The starting design is a helical minibinder of 111 residues that lays its first helix against a helix and neighbouring loops of the target, UniProt protein B1L550. All structures and binding effects described here are predicted by computation; none has been measured.

Target sequence: MRLPEELLERARDIHSEAPSHRIKLDRVGSFGLKVPVEFKGFLLLAEADVWVSLPEGRRGVDLSRQVEAIYELSNPPKDPFSLCREAAISLLEKLNYADSSGVSIRFDAPLQDGESLKYYGVEISSIASDEIINKIRVEILGMTACPCTAELIRAYKSSEIAATHTQRSLGILEVSTKAEHPDPDKLASIIERAMSSPLRTYTKRPDEGGLVIRSLSNARLAEDVVREMIHLFLEEFGHLPEDTHILAAVRSMESVHMHDIYAERSFSLDEIRKEISSH

Starting design: SPELIELIRRAARLLLIAALLLRELGDPEALEHAKKYLEEAEEIIERLAEEGDPELLELVDKLAKLLELLARALEELKKLGNPDAIEEAKRLLKEAYELNRELKEELRQLE

Modelled complex:
């Protein structure tokens, strides 16, 4: 049933009223929207959140206008980075009482893995106010091999046993910048190169053996995986603005423990360069 | 004059949205939308200049300067794919950003 549009003239505009408690809100939004995106020739189903700030003197947000802002831009499907930034600007256009807007988009990105595909997690966001701040988080699994156990086993039976425990580890890079979003494939590559070995969708036994040997030859502490991520990030993205903020982290699902190990460092480009140059 | 201050706020918002659209660096649809906002802001700025309120003169001058920077950036971005034009547009947009921050602070002080 569709109600007569003439009722709009008689009904109170609840959203434009002042609230009983004049408290500004930082994020008022529509979360968990499903949107199609086109990424590297793939049509992917993404999940989006959209929001705006709400001033103390306005009771509510026109939530249908928020959904309209992103859905108008998502047909036909397009690049998720453009969609993210353009939707953030469209929110400010449509909701003129807002001082800021935000959009986040989450999807699983395809990555070539031999003759097959594997996937890694991507979340991007754009916050629009008097400027646009772009954020990207990339998460990808790799293999780590413990150097401590490897050294202990070597000392026990030198040259007779080359062994250590290996496990899946989740590598994380998160970048917040005034520049364009960094390429997620480059971030994923940095994480994988920092690990002892990449993970494969499948292997045959000769290839699996080679993967394990590579991991043993490149055994790394979780702490050193994070340090290597930072080193590689600076080589690839050191040109970003100096106030760019990065988080590099690893969560390792240690195969010999009931619990995970975690290592993390966050920094700005300016901060880390001063730290490195002081040594 | 509350009416004139509200016109200043409206022009400033139009110029901000145009600046954000121009940072898409040559997207033809974004350029066309930015042009509309610049034209609307220009009309408001012309009205403000005709009123000639001496207490608001500096704010109106800043709006006019911001409009000029953004209009020049738009013209550079119309030179699709020209690397020198893209660099000039970036320079103009950076200057516009700094001017917009000054304007925003001055408007806040009028509250």
């Amino acid at each position: 049933m569709r109600l007569p549009e003439e009722l709009l003239e008689r009904a109170r505009d609840i959203h434009s009223e002042a609230p009983s408690h004049r408290i500004k809100l930082d994020r008022v939004g529509s979360f968990g929207l499903k949107v199609p995106v086109e990424f590297k020739g793939f049509l992917l189903l993404a999940e989006a959140d959209v929001w705006v700030s709400l001033p103390e003197g306005r009771r509510g947000v026109d939530l249908s206008r928020q959904v309209e802002a992103i859905y108008e831009l998502s047909n036909p499907p397009k690049d998720p980075f453009s969609l993210c930034r353009e939707a953030a600007i469209s929110l400010l256009e449509k909701l003129n009482y807002a001082d800021s807007s935000g959009v986040s988009i989450r999807f699983d990105a395809p990555l070539q893995d031999g003759e097959s595909l594997k996937y890694y997690g991507v979340e991007i966001s754009s916050i629009a106010s008097d400027e646009i701040i772009n954020k990207i988080r990339v998460e990808i699994l790799g293999m780590t091999a413990c150097p401590c156990t490897a050294e202990l086993i070597r000392a026990y039976k030198s040259s007779e046993i080359a062994a250590t425990h290996t496990q899946r580890s989740l590598g994380i890079l998160e970048v917040s910048t005034k520049a364009e979003h960094p390429d997620p494939d480059k971030l994923a590559s940095i994480i994988e190169r920092a690990m002892s070995s990449p993970l494969r969708t499948y292997t045959k036994r000769p290839d699996e053996g080679g993967l394990v040997i590579r991991s043993l030859s490149n055994a790394r502490l979780a702490e050193d995986v994070v340090r290597e991520m930072i080193h590689l990030f600076l080589e690839e993205f050191g040109h970003l603005p100096e106030d760019t903020h990065i988080l590099a982290a690893v969560r390792s699902m240690e195969s010999v423990h009931m619990h995970d190990i975690y290592a993390e460092r966050s920094f700005s480009l300016d901060e880390i360069r001063k730290e490195i140059s002081s040594h | 004059s509350p009416e004139l201050i509200e016109l200043i706020r409206r022009a400033a918002r139009l110029l901000l949205i145009a600046a954000l659209l121009l940072r898409e660096l040559g997207d033809p649809e974004a350029l066309e939308h930015a042009k509309k906002y610049l034209e609307e802001a220009e009309e408001i700025i012309e009205r403000l200049a005709e009123e000639g309120d001496p207490e608001l003169l500096e704010l109106v001058d800043k709006l006019a300067k911001l409009l000029e920077l953004l209009a020049r950036a738009l013209e550079e971005l119309k030179k699709l794919g020209n690397p020198d034009a893209i660099e000039e547009a970036k320079r103009l947009l950076k200057e516009a950003y700094e001017l917009n921050r000054e304007l925003k602070e001055e408007l806040r002080q009028l509250e």

On binder helix 1, Arg13 hydrogen-bonds to the target backbone, while Ile17, Leu20 and Leu21 cover a surface that includes target Ile89 and Glu93. Helix 2 also reaches Glu93, and helix 4 meets the target's acidic loop at Asp130 and Glu131. Each mutant is made from and compared with the baseline, the best design up to that point.

The first mutation, H33Q, replaces a helix 2 histidine that has no lasting contact with the target. Predicted binding is essentially unchanged. The glutamine cannot be placed with confidence, so there is no structural explanation to offer, and the starting design remains the baseline.

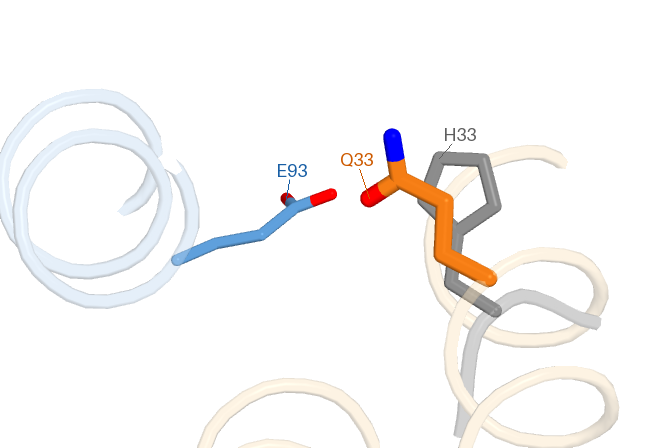
H33Q is shown with target Glu93, with the old side chain in gray, the new one in orange and the target in blue. Dashes in these pictures mark polar contacts in a single prediction; the description keeps to bonds found in a majority of the models.

R101A shortens a helix 4 arginine that only grazes target Asp130. The mutant performs comparably in silico and is not kept. The alanine makes no persistent contact, and among several shifts elsewhere, binder Glu24 loses its salt bridge to target Arg85. Arg101 appears to contribute little in this setting.

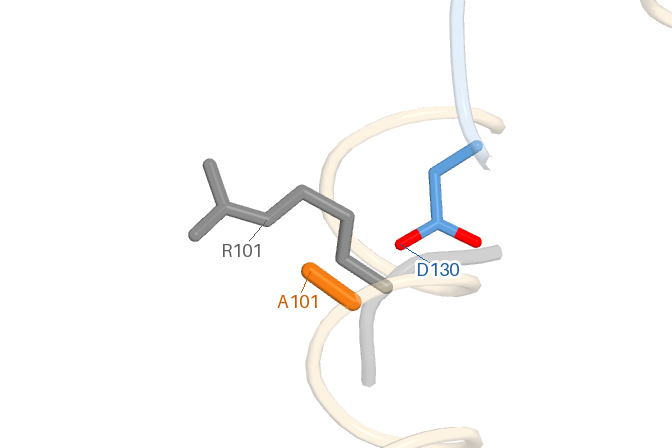
R101A is shown with target Asp130.

H33R puts arginine in place of the same noncontacting histidine on helix 2. This mutant is predicted to bind more tightly and becomes the baseline. Arg33 forms a salt bridge with target Glu93, probably because it combines reach with a dependable positive charge, as neither histidine nor glutamine does.

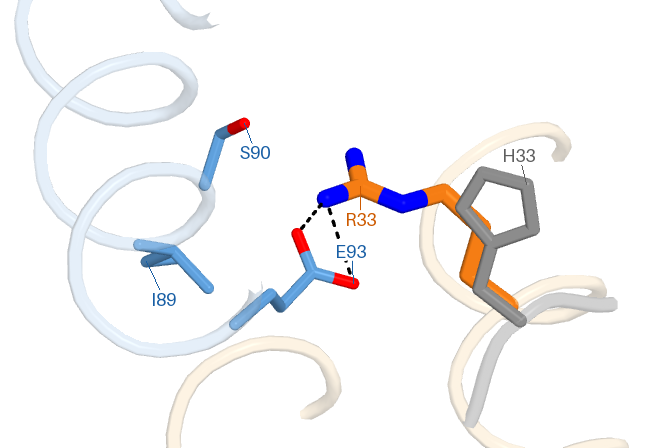
H33R is shown with target Ile89, Ser90 and Glu93.

I17Y+R33K alters two binder residues that meet target Glu93, the helix 1 isoleucine by packing and the arginine by charge. The result is a far poorer predicted binder, and the baseline stands. Neither new side chain has a reliable modelled position. Tyrosine may be too bulky or lysine too short, but their effects cannot be separated.

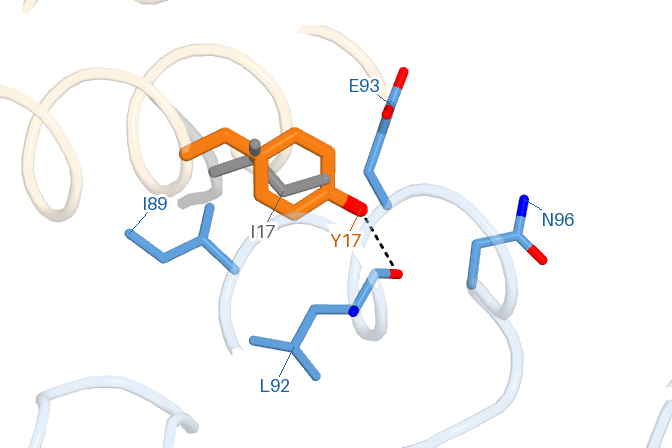
I17Y is shown with target Ile89, Leu92, Glu93 and Asn96.

Y37M+Y97R replaces two binder tyrosines: Tyr37 on helix 2 touches and hydrogen-bonds to target Glu93, and Tyr97 on helix 4 rests against target Asp130 and Glu131. Predicted binding stays about level, and neither mutation is retained. Met37 keeps the packing without the hydrogen bond, and Arg97 pairs with target Glu131. Binder Glu24 and Lys104 lose their salt bridges, however, so gains and losses may cancel.

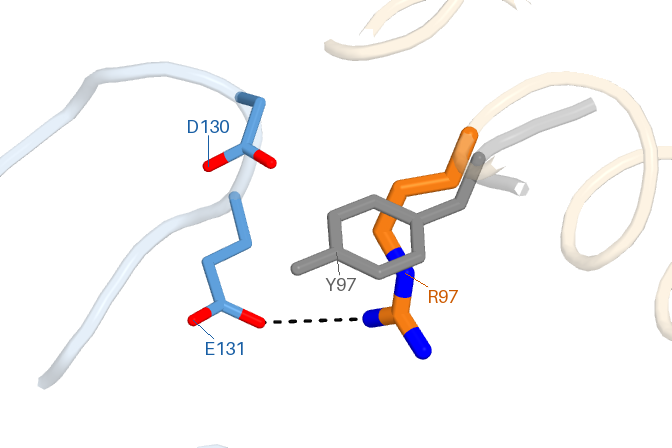
Y97R is shown with target Asp130 and Glu131.

E24Y+Y37K removes the helix 1 glutamate that pairs with target Arg85, along with the tyrosine bonded to target Glu93. The mutant outperforms the baseline in silico by a wide margin, and both mutations are carried forward. Tyr24 lies against target Glu131 and Ile132 and hydrogen-bonds to the Ile132 backbone, while its own backbone bonds to Arg85. Lys37 forms a salt bridge with Glu93, and binder Leu25 now touches target Glu86 and Ile89. Fuller packing and better charge matching could both contribute, though this mutant alone cannot apportion the gain.

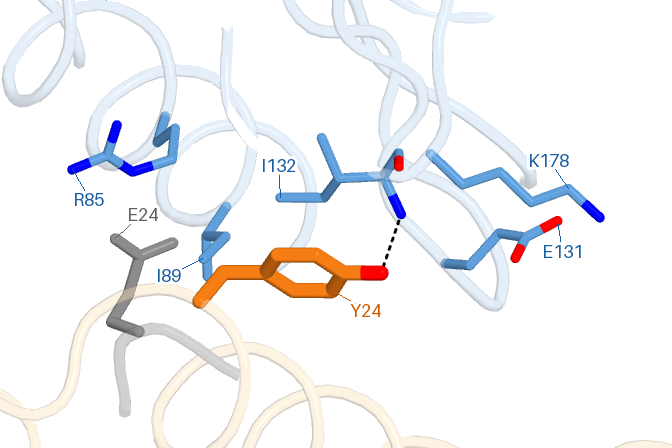
E24Y is shown with target Arg85, Ile89, Glu131, Ile132 and Lys178.

L20R changes a helix 1 leucine seated against target Ile89 and Glu131. It is predicted to bind much more weakly, so leucine stays. The arginine's position is uncertain. Plausibly, a long charged group fits poorly beside the nonpolar Ile89, even with acidic residues nearby.

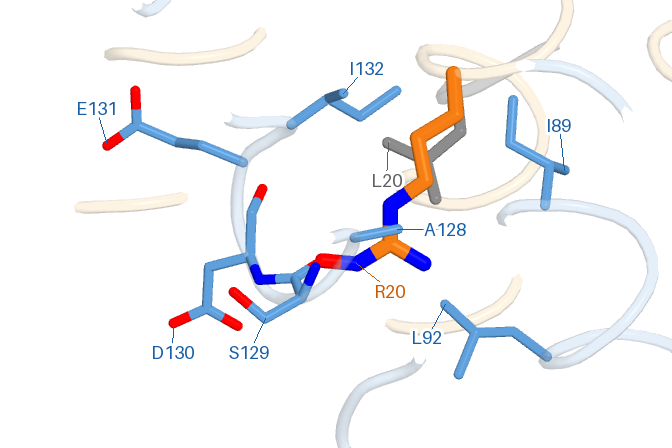
L20R is shown with target Ile89, Leu92 and the stretch from Ala128 to Ile132.

Y24F removes the hydroxyl from the binder tyrosine that contacts target Arg85, Glu131 and Ile132. The mutant underperforms in silico and is set aside. Phe24 packs against target Arg85, Ile132 and Glu180, but the hydrogen bonds are gone, and binder Leu25 loses contact with target Glu86 and Ile89. The hydroxyl probably fixes the ring in a position that also seats this end of the helix.

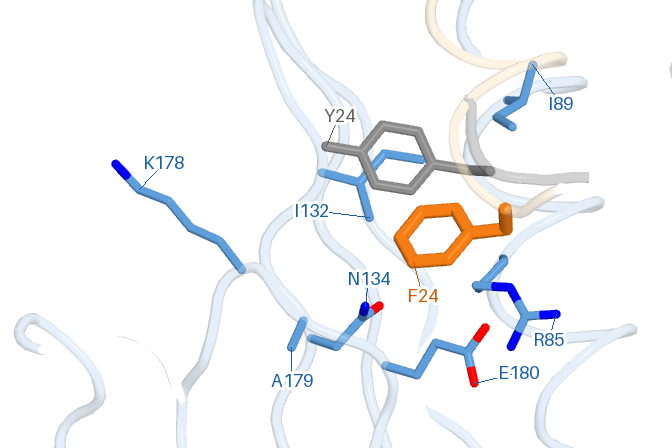
Y24F is shown with target residues including Arg85, Ile89, Ile132 and Glu180.

L16Y enlarges a helix 1 leucine that leans on target Asp130. This is a slightly poorer predicted binder, leaving the baseline as it is. Tyr16 touches target Leu92 and Ser129 and hydrogen-bonds to the Ser129 backbone. Meanwhile, target Glu131 gains a salt bridge with binder Arg23 but loses its packing with binder Leu20 and its hydrogen bond with binder Tyr97. Accommodating the ring may cost a little more than it returns.

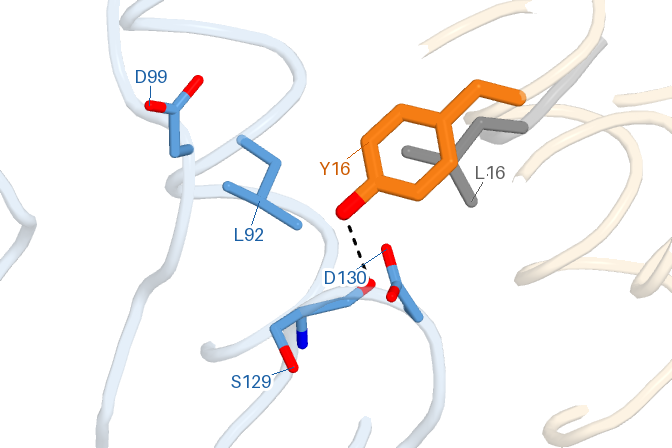
L16Y is shown with target Leu92, Asp99, Ser129 and Asp130.

Y24E restores the starting glutamate in place of the tyrosine lying against target Glu131 and Ile132, with binder Lys37 still present. The mutant is predicted to bind far more weakly, and tyrosine is retained. Glu24 regains the salt bridge to target Arg85 but sits close to the like-charged Glu86, and binder Leu25 again loses its packing. This reversal isolates Tyr24 as a major contributor. Together with Y24F, it suggests that both ring and hydroxyl matter.

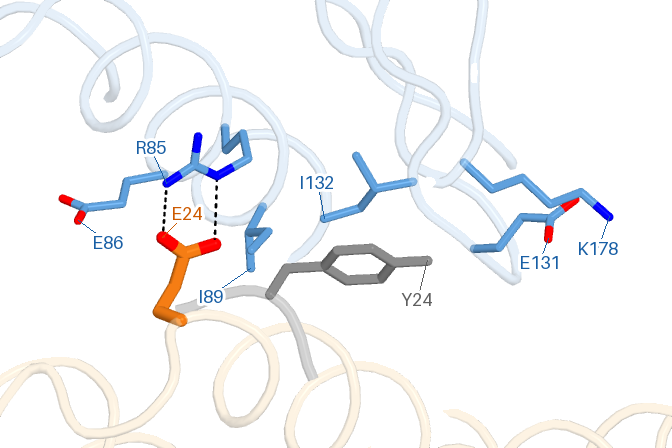
Y24E is shown with target Arg85, Glu86, Ile89, Glu131, Ile132 and Lys178.

L16R substitutes arginine for the binder leucine beside target Asp130. It yields a better predicted binder, which becomes the baseline. Arg16 keeps the Asp130 contact and hydrogen-bonds to the backbone of target Asp99 and Ser129, while binder Asn100 gains a hydrogen bond to Asp130. A flexible chain tipped with hydrogen-bond donors seems to span the two target loops more easily than a rigid tyrosine can.

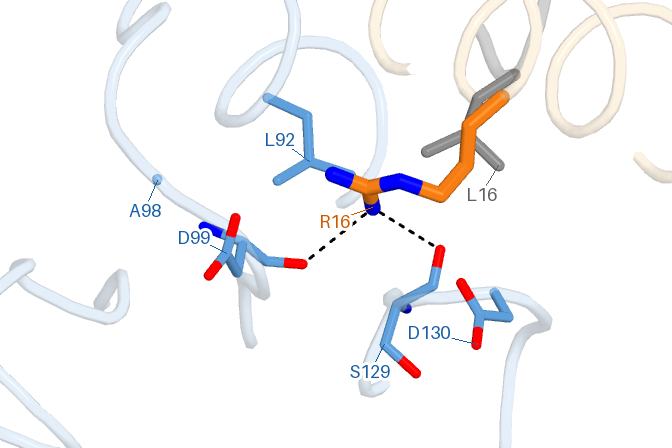
L16R is shown with target Leu92, Ala98, Asp99, Ser129 and Asp130.

R13V replaces the helix 1 arginine that hydrogen-bonds to the backbone of target Leu92, Leu95, Asn96 and Ala98. Predicted binding weakens, and the mutation is dropped. Valine only brushes Asn96, while binder Lys37 loses its hold on target Glu93 and binder Ile17 its contact with Leu92. Arginine probably caps the carbonyls exposed where the target helix ends, which a short hydrocarbon side chain cannot do.

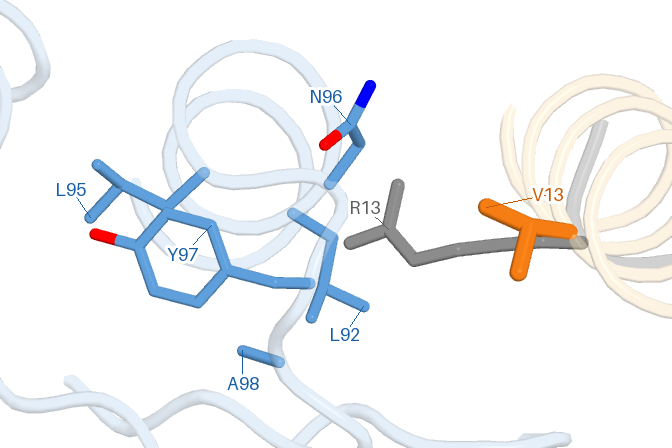
R13V is shown with the target's Leu92, Leu95, Asn96, Tyr97 and Ala98.

L25H exchanges a leucine near the end of helix 1 that covers target Arg85, Glu86 and Ile89. In silico, the mutant falls far short of the baseline and is not kept. His25 finds no stable contact, and binder Asp27 now lies near target Glu86, a like charge. The flat, polar ring is apparently a poor substitute for leucine's aliphatic surface.

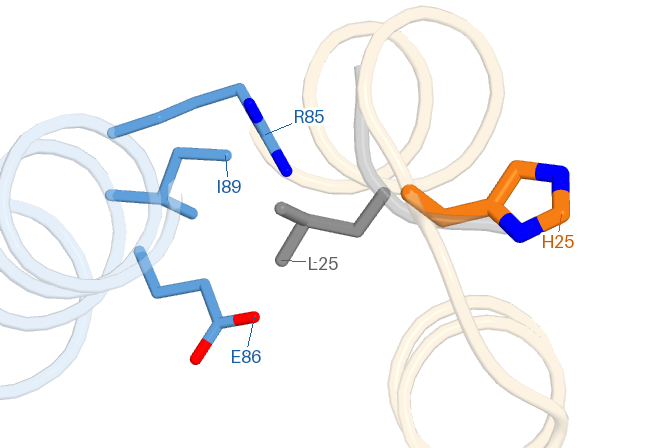
L25H is shown with target Arg85, Glu86 and Ile89.

L21E+Y97K changes a helix 1 leucine resting on target Ile89 and Glu93, and the helix 4 tyrosine that touches target Asp130 and hydrogen-bonds to Glu131. The mutant is a much poorer predicted binder, so the baseline holds. Glu21 faces the negative charge of Glu93, while Lys97 pairs with Glu131 but approaches the positive target Lys178. Binder Ile17 and Tyr24 also lose contacts. Repulsion and lost packing at position 21 are a plausible cause, although neither mutation is tested alone.

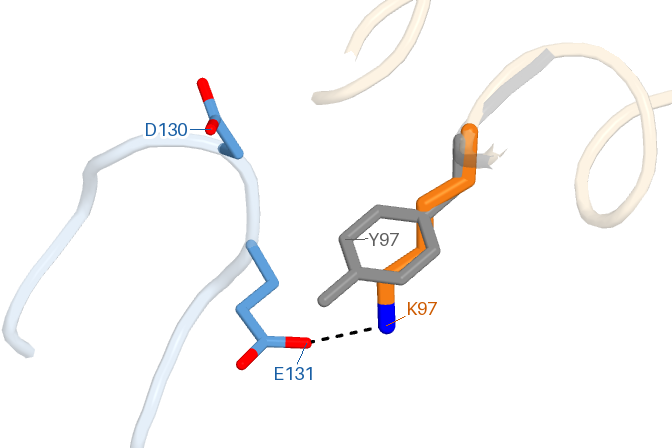
Y97K is shown with target Asp130 and Glu131.

The best design of the series carries L16R+E24Y+H33R+Y37K. It is predicted to bind far more tightly than the starting design, and its interface is modelled with confidence.

Final design: SPELIELIRRAARLLRIAALLLRYLGDPEALERAKKKLEEAEEIIERLAEEGDPELLELVDKLAKLLELLARALEELKKLGNPDAIEEAKRLLKEAYELNRELKEELRQLE

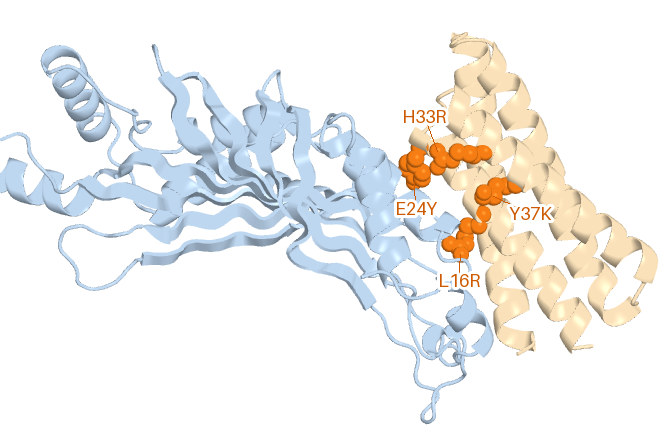
The whole final complex is shown with the target in pale blue, the binder in pale orange and the side chains that differ from the start as orange spheres.

Against this target, the predictions favor a binder helix with an aliphatic core and hydrogen-bonding side chains at its edges. Binder Ile17, Leu20, Leu21 and Leu25 cover the target helix around Ile89. Arginines at binder positions 13 and 16 engage exposed target backbone, and tyrosine at 24 supplies both a ring for packing and a hydroxyl for the backbone of target Ile132. On helix 2, arginine at 33 is favored opposite target Glu93, and lysine at 37 is compatible, though its separate value is untested. Helix 4 lines the acidic loop and seems more tolerant, at least in the earlier baselines. The predictions argue against charged or polar residues in the aliphatic core, a short nonpolar residue at 13, and acidic side chains facing target Glu86 or Glu93.